Side chain swaps in a minibinder for a cold shock domain

The starting design is an 89-residue helical minibinder that lays its second helix across the strands of its target, a cold shock domain-containing protein from the Terrabacteria group. All structures and outcomes here are computed, and none has been measured in an assay.

Target: MERGVVKWFDGRMGYGFVVDAQGRDVFLHRRVLRRAGRRRLDPGEIVEYEAEVTPRGIKITQLVVRAREPLE

Starting design: MSEEERKRRFIEFVKEVRRPIANMHRRDAEANRNNKKKLRKLRKSYRNMAISAVGNLAEEYMPELIDLAIRMAREYMSKVDKELREKYD

Here is the predicted structure of the unmutated complex.
Amino acid sequence: MERGVVKWFDGRMGYGFVVDAQGRDVFLHRRVLRRAGRRRLDPGEIVEYEAEVTPRGIKITQLVVRAREPLE
Amino acid sequence: MSEEERKRRFIEFVKEVRRPIANMHRRDAEANRNNKKKLRKLRKSYRNMAISAVGNLAEEYMPELIDLAIRMAREYMSKVDKELREKYD
């Protein structure tokens, strides 16, 4: 699984983006988020995911949500 | 609901997807108005984000309109890009 940081997720529109280690925006649909047991994500949350490369960019196919790491 | 109505609603949905992305681009461009390298990266990043969003949503909800949705996003973000270049160049 790859690790990324949530950039934003729009619960009303049902999609959002995660930033990967290379700074790329990776697409996330609410259907994938709901399968992971969540309805919402906040900016800065850390997630682990599987993704596929498509003609339209990178999209998340499976997600696991982790607690945000503390700032120390 | 008729097929024409479904198509019309999806086109309006695409407009609602691309507008917030453009607004994020405008805010980030203002915050980096004195950094030409960053401004170039932002234009590419937000164009790609808009295409990814409408393309993936079209694939999920209205696959027959993927090409139209992507063209709409690309054209819209190109207009925003031109607006911001004129503002900060």
């Amino acid at each position: 699984m790859e690790r990324g940081v949530v950039k934003w997720f729009d619960g009303r529109m049902g999609y959002g983006f995660v930033v990967d280690a290379q700074g790329r925006d990776v697409f996330l649909h609410r259907r994938v988020l709901r399968r992971a047991g969540r309805r919402r994500l906040d900016p800065g949350e850390i997630v682990e995911y599987e993704a596929e490369v498509t003609p339209r960019g990178i999209k998340i196919t499976q997600l696991v949500v982790r607690a945000r790491e503390p700032l120390e | 609901m008729s097929e024409e109505e479904r198509k019309r609603r999806f086109i309006e949905f695409v407009k609602e997807v691309r507008r917030p992305i453009a607004n994020m681009h405008r805010r980030d461009a203002e915050a980096n108005r004195n950094n030409k390298k960053k401004l170039r990266k932002l234009r590419k990043s937000y164009r790609n984000m808009a295409i990814s969003a409408v393309g993936n949503l079209a694939e999920e909800y209205m696959p027959e309109l993927i090409d139209l949705a992507i063209r709409m996003a690309r054209e819209y973000m190109s207009k925003v890009d031109k607006e911001l270049r004129e503002k900060y160049d």

The binder's Met49, Ser52, Ala53, Asn56 and Leu57 cover a largely aromatic patch formed by the target's Trp8, Tyr15, Phe17 and Phe27. The binder's Ser45, Glu59, Glu60 and Tyr61 make polar contacts on either side, while its first and third helices touch the edges of the site. Each round swaps binder residues in the parent, meaning the best design so far.

If Met49 to Tyr and Leu57 to Ile were made, would you expect a stronger or weaker binder?

Prediction: Much weaker. In the parent, Met49 lies against the target's Lys7, Trp8, Phe17 and Asp25, and Leu57 against its Tyr15 and Phe27. The variant has no reliable placement. A rigid ring and a branch near the backbone could each spoil the fit.

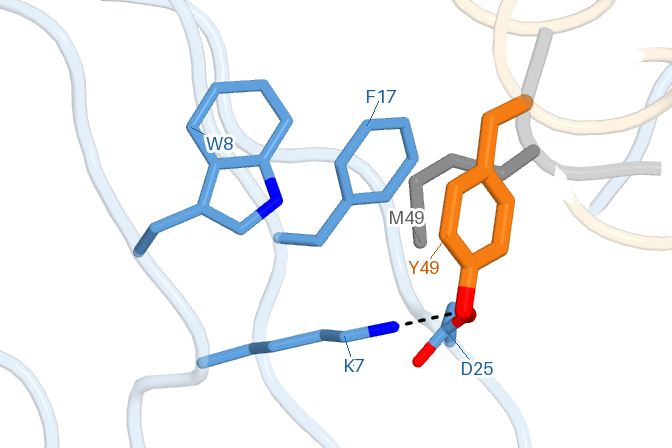
Met49 to Tyr, with the old side chain gray, the new one orange, and the target's Lys7, Trp8, Phe17 and Asp25 blue. Here and below, any dashes link polar atoms that lie close in one sampled model; only those that persist from model to model count as bonds in the text.

Is the variant with Ala53 to Phe and Tyr61 to Ser predicted to bind more strongly or weakly than the parent?

Prediction: Far more weakly, with no dependable binding position. Ala53 sits against the target's Tyr15 and Phe17, probably leaving little room for a ring. Serine is also likely too short to replace Tyr61's hydrogen bond to the target's His29.

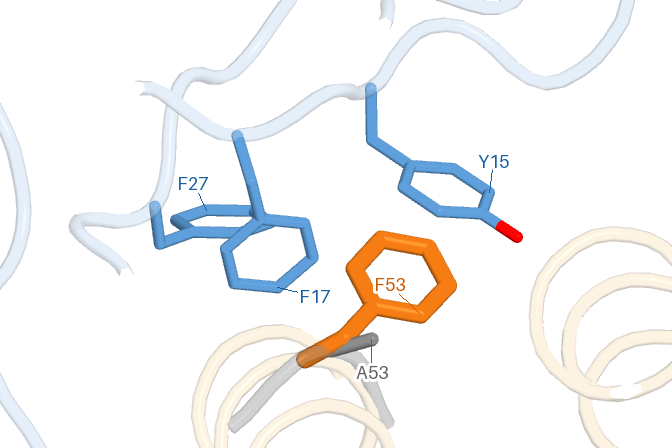
Ala53 to Phe beside the target's Tyr15, Phe17 and Phe27.

How does predicted binding shift, if at all, with Ala53 to Arg and Asn56 to Trp?

Prediction: It shifts sharply downward. Ala53 faces aromatic rings, and Asn56 rests on the target's Phe27 and Lys59. Both replacements are much bigger and may hold the helix off the surface, though the variant's position is too uncertain to tell.

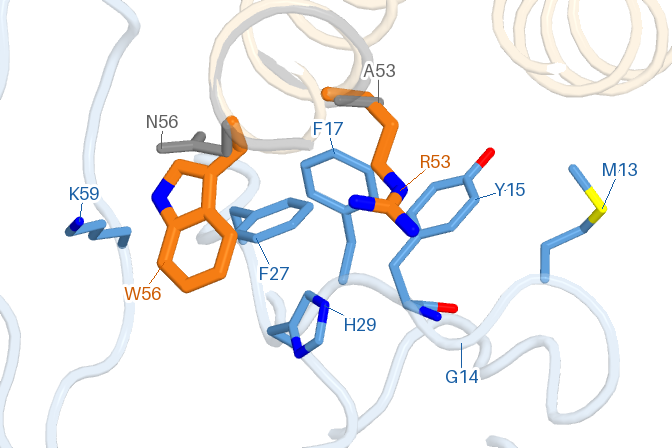
Ala53 to Arg and Asn56 to Trp, overlaid on the parent's pose near the target's Tyr15, Phe17, Phe27 and Lys59.

With Glu59 to Gln and Glu60 to Thr, would you expect a stronger or weaker binder?

Prediction: Much weaker. Glu59 forms salt bridges with the target's Arg56 and Lys59, while Glu60 pairs with its Arg31 and touches its His29. Neutral side chains give up that charge pairing, which may be why no convincing complex emerges.

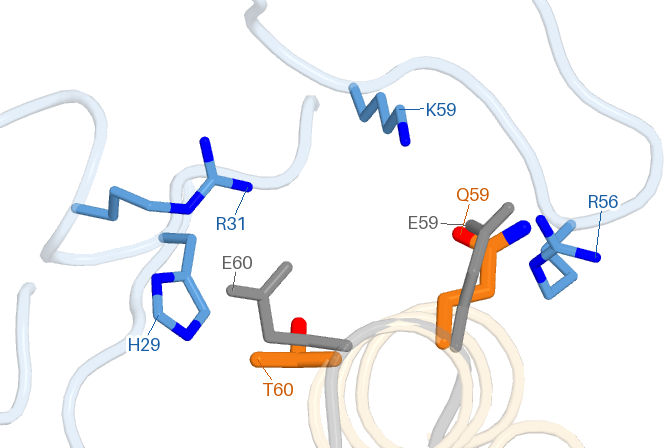
Glu59 to Gln and Glu60 to Thr, overlaid on the parent's pose by the target's His29, Arg31, Arg56 and Lys59.

Is the variant with Phe13 to Trp and Val17 to Phe a stronger or weaker predicted binder than the parent?

Prediction: Considerably weaker. On the first helix, Trp13 loses Phe13's contact with the target's Met13. The binder's new Phe17 reaches Met13, keeps valine's contact with the target's Tyr15, and adds a backbone hydrogen bond to it. The binder's Ile21 and Ala53 gain aromatic contacts, but its Glu60 and Tyr61 both let go of the target's His29. The added bulk may shift the binder at the expense of that edge.

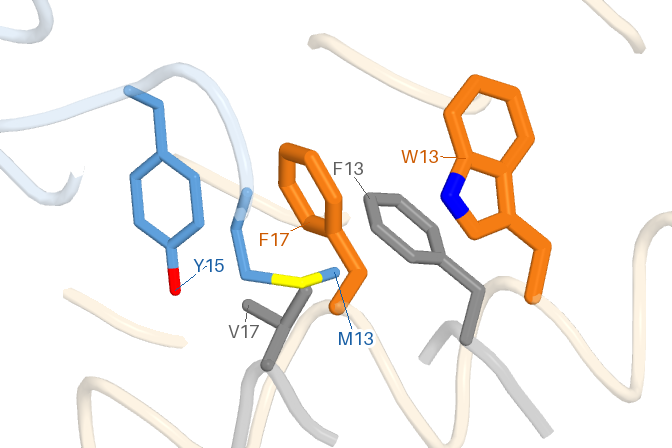
Phe13 to Trp and Val17 to Phe near the target's Met13 and Tyr15.

Can you tell how predicted binding shifts with Met49 to Gln and Ala53 to Trp?

Prediction: It drops steeply, and the binder finds no clear seat. Glutamine puts a polar amide where methionine meets the target's Trp8 and Phe17, and tryptophan probably crowds alanine's place against the target's Tyr15. Either could be responsible.

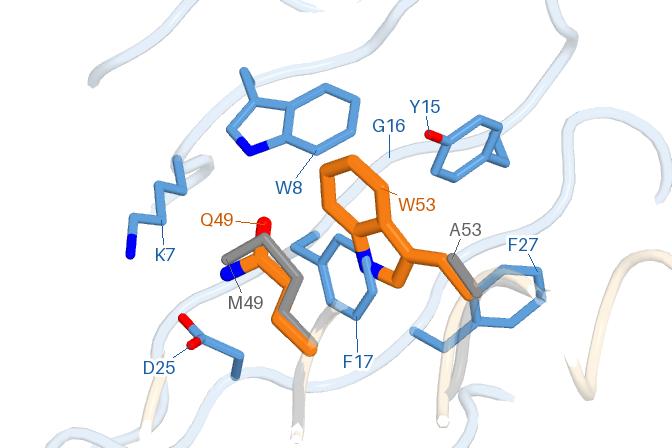
Met49 to Gln and Ala53 to Trp, overlaid on the parent's pose with the target's Trp8, Tyr15 and Phe17.

If Val17 to Trp were made alone, would you expect a stronger or weaker binder?

Prediction: Neither; comparable to before. Packing on the target's Tyr15 gives way to a backbone hydrogen bond with it. The binder's Pro20 and Ile21 now reach the target's Trp8, and Pro20 also meets its Met13. However, the binder's Phe13 leaves Met13, and its Asn56 and Glu59 leave the target's Lys59. Gains and losses seem to cancel, and the parent stays.

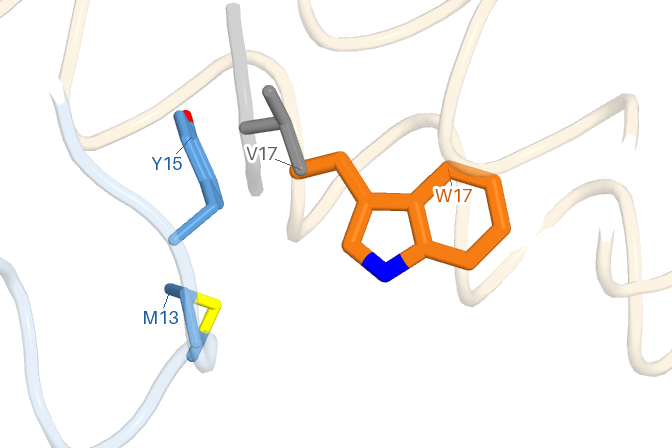
Val17 to Trp next to the target's Met13 and Tyr15.

Is the variant with Ser45 to Asp and Glu60 to Lys predicted to be stronger or weaker than the parent?

Prediction: Far weaker, with no trustworthy placement. Ser45 hydrogen bonds to the target's Asp25, and Glu60 pairs with its Arg31. In that arrangement the swaps would set acid against acid and base against base, so repulsion is a plausible cause.

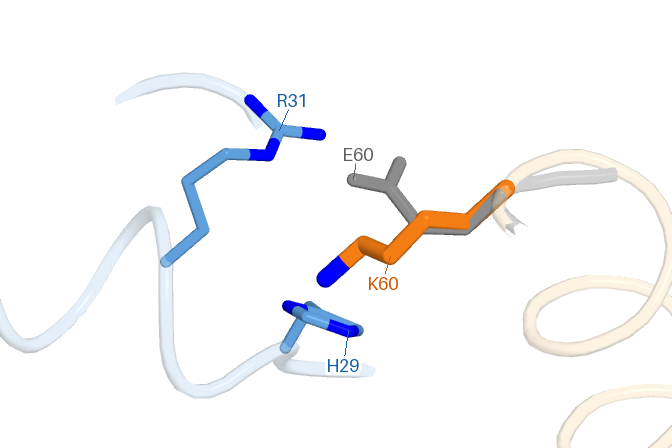
Glu60 to Lys, overlaid on the parent's pose near the target's His29 and Arg31.

Which way, if any, does predicted binding move with His25 to Ala and Asn35 to Asp?

Prediction: It moves upward. Position 25 in the binder's first helix and position 35 in a loop make no steady target contact before or after. The binder's Ile66 gains a contact with the target's Arg56, but the benefit may instead come through the fold, as alanine suits helices. Both swaps carry forward in the new parent.

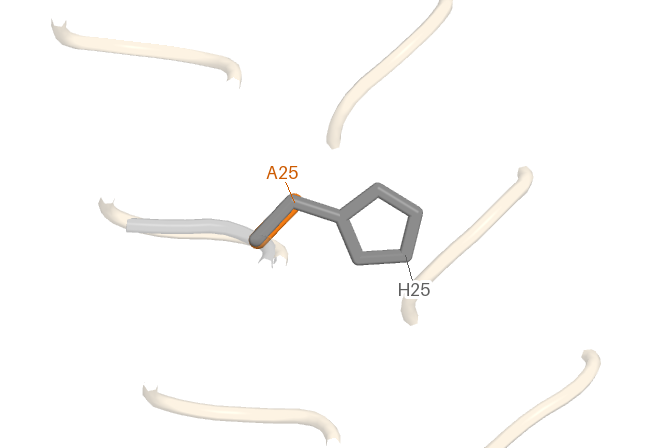
His25 to Ala, with no target residue close enough to draw.

If Ser45 to Lys and Met49 to Phe were made, would you expect stronger or weaker binding?

Prediction: Much weaker. Lysine could in principle replace serine's hydrogen bond to the target's Asp25 with a salt bridge, yet no reliable complex forms. Its length may be awkward, or phenylalanine may fit poorly where flexible methionine lies against the target's Trp8 and Phe17.

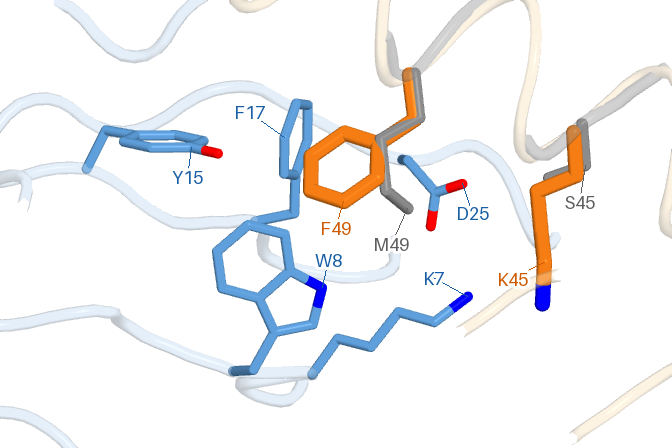
Ser45 to Lys and Met49 to Phe, overlaid on the parent's pose by the target's Trp8, Phe17 and Asp25.

Is the Ala53 to Ser variant a stronger or weaker predicted binder than the parent?

Prediction: Far weaker. One added hydroxyl is enough to leave the binder's position uncertain. Alanine's methyl group rests on the target's Tyr15 and Phe17, where a polar group would probably be buried without a good partner.

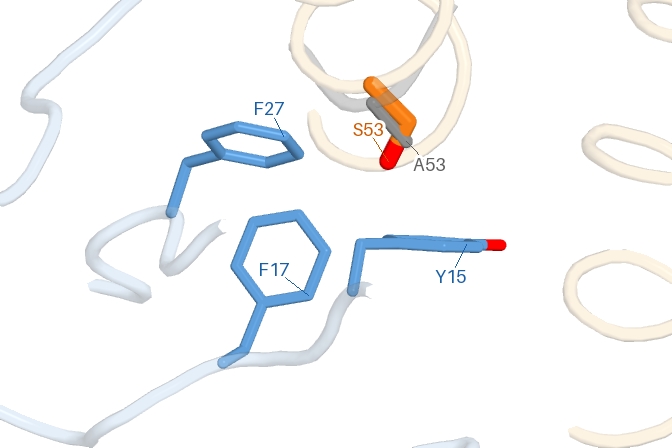
Ala53 to Ser facing the target's Tyr15, Phe17 and Phe27.

How does predicted binding shift, if at all, with Phe13 to Leu and Ser52 to Phe?

Prediction: It falls a long way, with no settled binding position. Leucine offers less surface than Phe13 to the target's Met13, and a ring may not fit where little Ser52 touches the target's Phe17. The two effects cannot be separated.

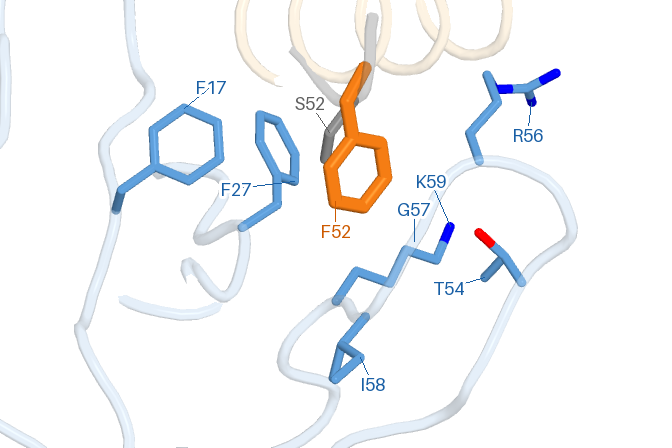
Ser52 to Phe among the target's Phe17, Phe27, Arg56 and Lys59.

With Leu57 to Val and Tyr61 to Gln, would you expect a stronger or weaker binder?

Prediction: Much weaker. Leucine packs on the target's Tyr15 and Phe27, whereas valine only grazes Tyr15. Gln61 loses tyrosine's hydrogen bond to the target's His29 and finds no lasting partner. A new hydrogen bond from the binder's Ser52 to the backbone of the target's Arg56 apparently cannot compensate.

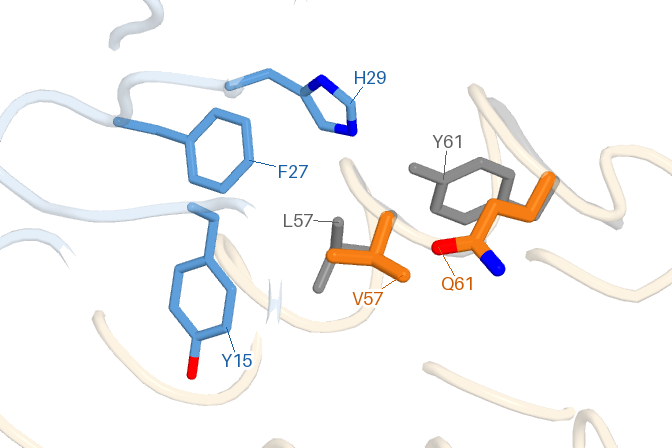
Leu57 to Val and Tyr61 to Gln near the target's Tyr15, Phe27 and His29.

Is the Ala53 to Ile variant predicted to be stronger or weaker than the parent?

Prediction: Far weaker, without a credible docked position. Isoleucine keeps the nonpolar character that should suit the target's Tyr15 and Phe17, so its branched bulk is the likely problem. Together with the serine result, this suggests a site that needs something both tiny and nonpolar.

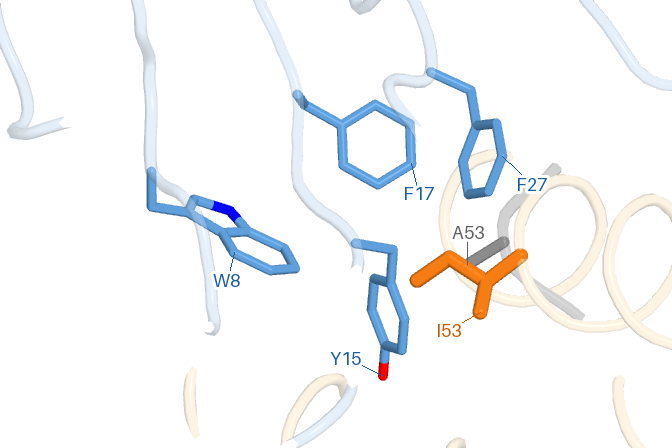
Ala53 to Ile against the target's Trp8, Tyr15, Phe17 and Phe27.

Can you tell how predicted binding shifts with Met49 to Tyr by itself?

Prediction: It shifts far downward. The complex becomes uncertain even with Leu57 intact, so tyrosine alone is enough to do the damage. Methionine can probably bend to fit among the target's Lys7, Trp8, Phe17 and Asp25 in a way that a ring cannot.

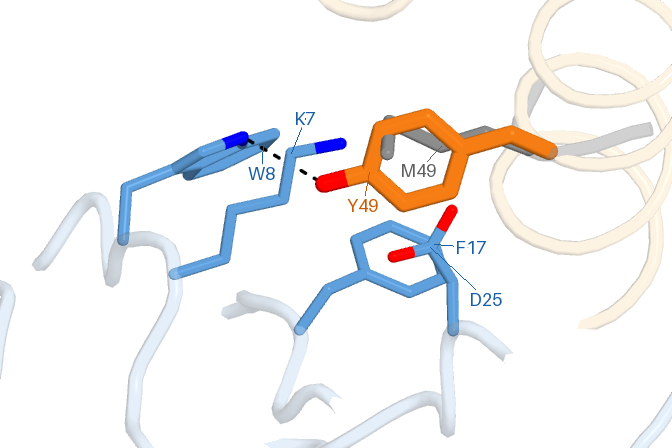
Met49 to Tyr amid the target's Lys7, Trp8, Phe17 and Asp25.

If Met77 to Phe were made, would you expect a stronger or weaker binder?

Prediction: Stronger. This third-helix position has no steady target contact with either side chain, and the binder's Ile66 loses its contact with the target's Arg56. The contacts do not explain the gain, though tighter packing within the binder is possible. Phe77 joins the parent.

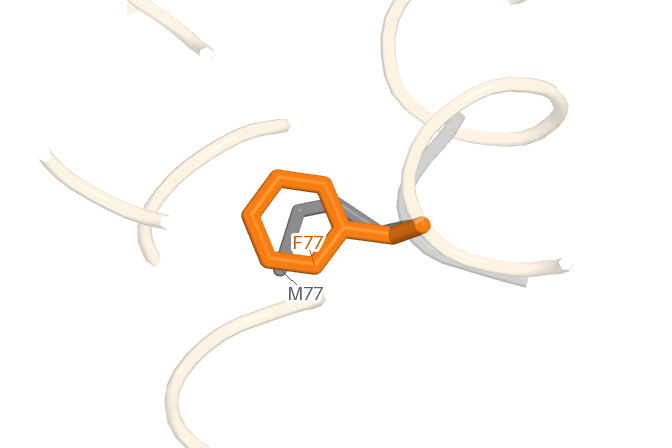
Met77 to Phe, with no target residue near enough to show.

Is the variant with Pro20 to Asp and Asp81 to Glu a stronger or weaker predicted binder than the parent?

Prediction: Stronger. Pro20 has no steady target contact, and Asp20 lands near the target's Asp10, a pairing of like charges that should be unfavorable. Position 81 stays out of contact. Removing a proline may steady the first helix, and glutamate may suit the third better than aspartate, but neither swap is tested alone. Both are kept.

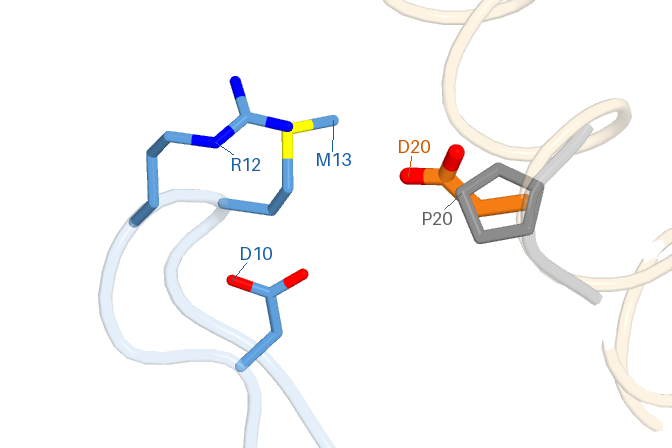
Pro20 to Asp near the target's Asp10, Arg12 and Met13.

The best design overall carries Pro20 to Asp, His25 to Ala, Asn35 to Asp, Met77 to Phe and Asp81 to Glu, and is predicted to bind far better than the start. Its confidently modelled interface retains the original contacts, and its Glu16 also touches the target's Met13 and forms a salt bridge with its Arg12.

Final design: MSEEERKRRFIEFVKEVRRDIANMARRDAEANRNDKKKLRKLRKSYRNMAISAVGNLAEEYMPELIDLAIRMAREYFSKVEKELREKYD

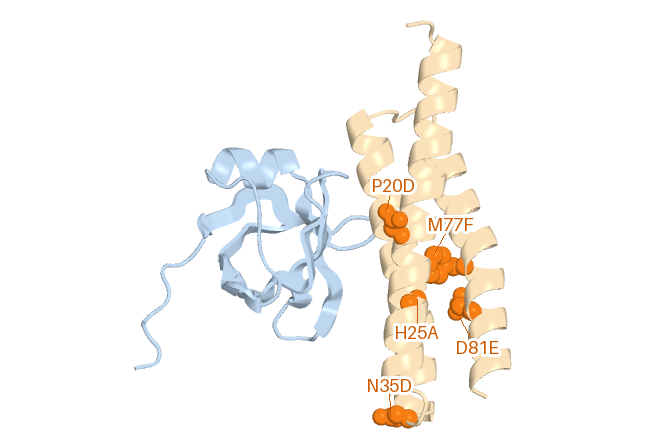
The final complex, with the target pale blue, the binder pale orange, and side chains that differ from the start as orange spheres.

For this target, the predictions favor a close fit of the binder's second helix to the aromatic patch, with tiny nonpolar Ala53 and flexible Met49 at its center. Evidence from paired swaps also supports keeping compact Ser52 and Asn56, the reach of Leu57, and Phe13 at the edge. Around the patch, it favors acidic Glu59 and Glu60 facing the target's Arg56, Lys59 and Arg31, Ser45 bonding to the target's Asp25, and Tyr61 bonding to the target's His29.

The predictions argue against bulk or polarity at binder position 53, a ring at 49, and losing the complementary charges. Position 17 tolerates tryptophan without benefit. The predicted gains all come from positions that had no steady target contact, which favors preserving the binding face and refining the scaffold around it.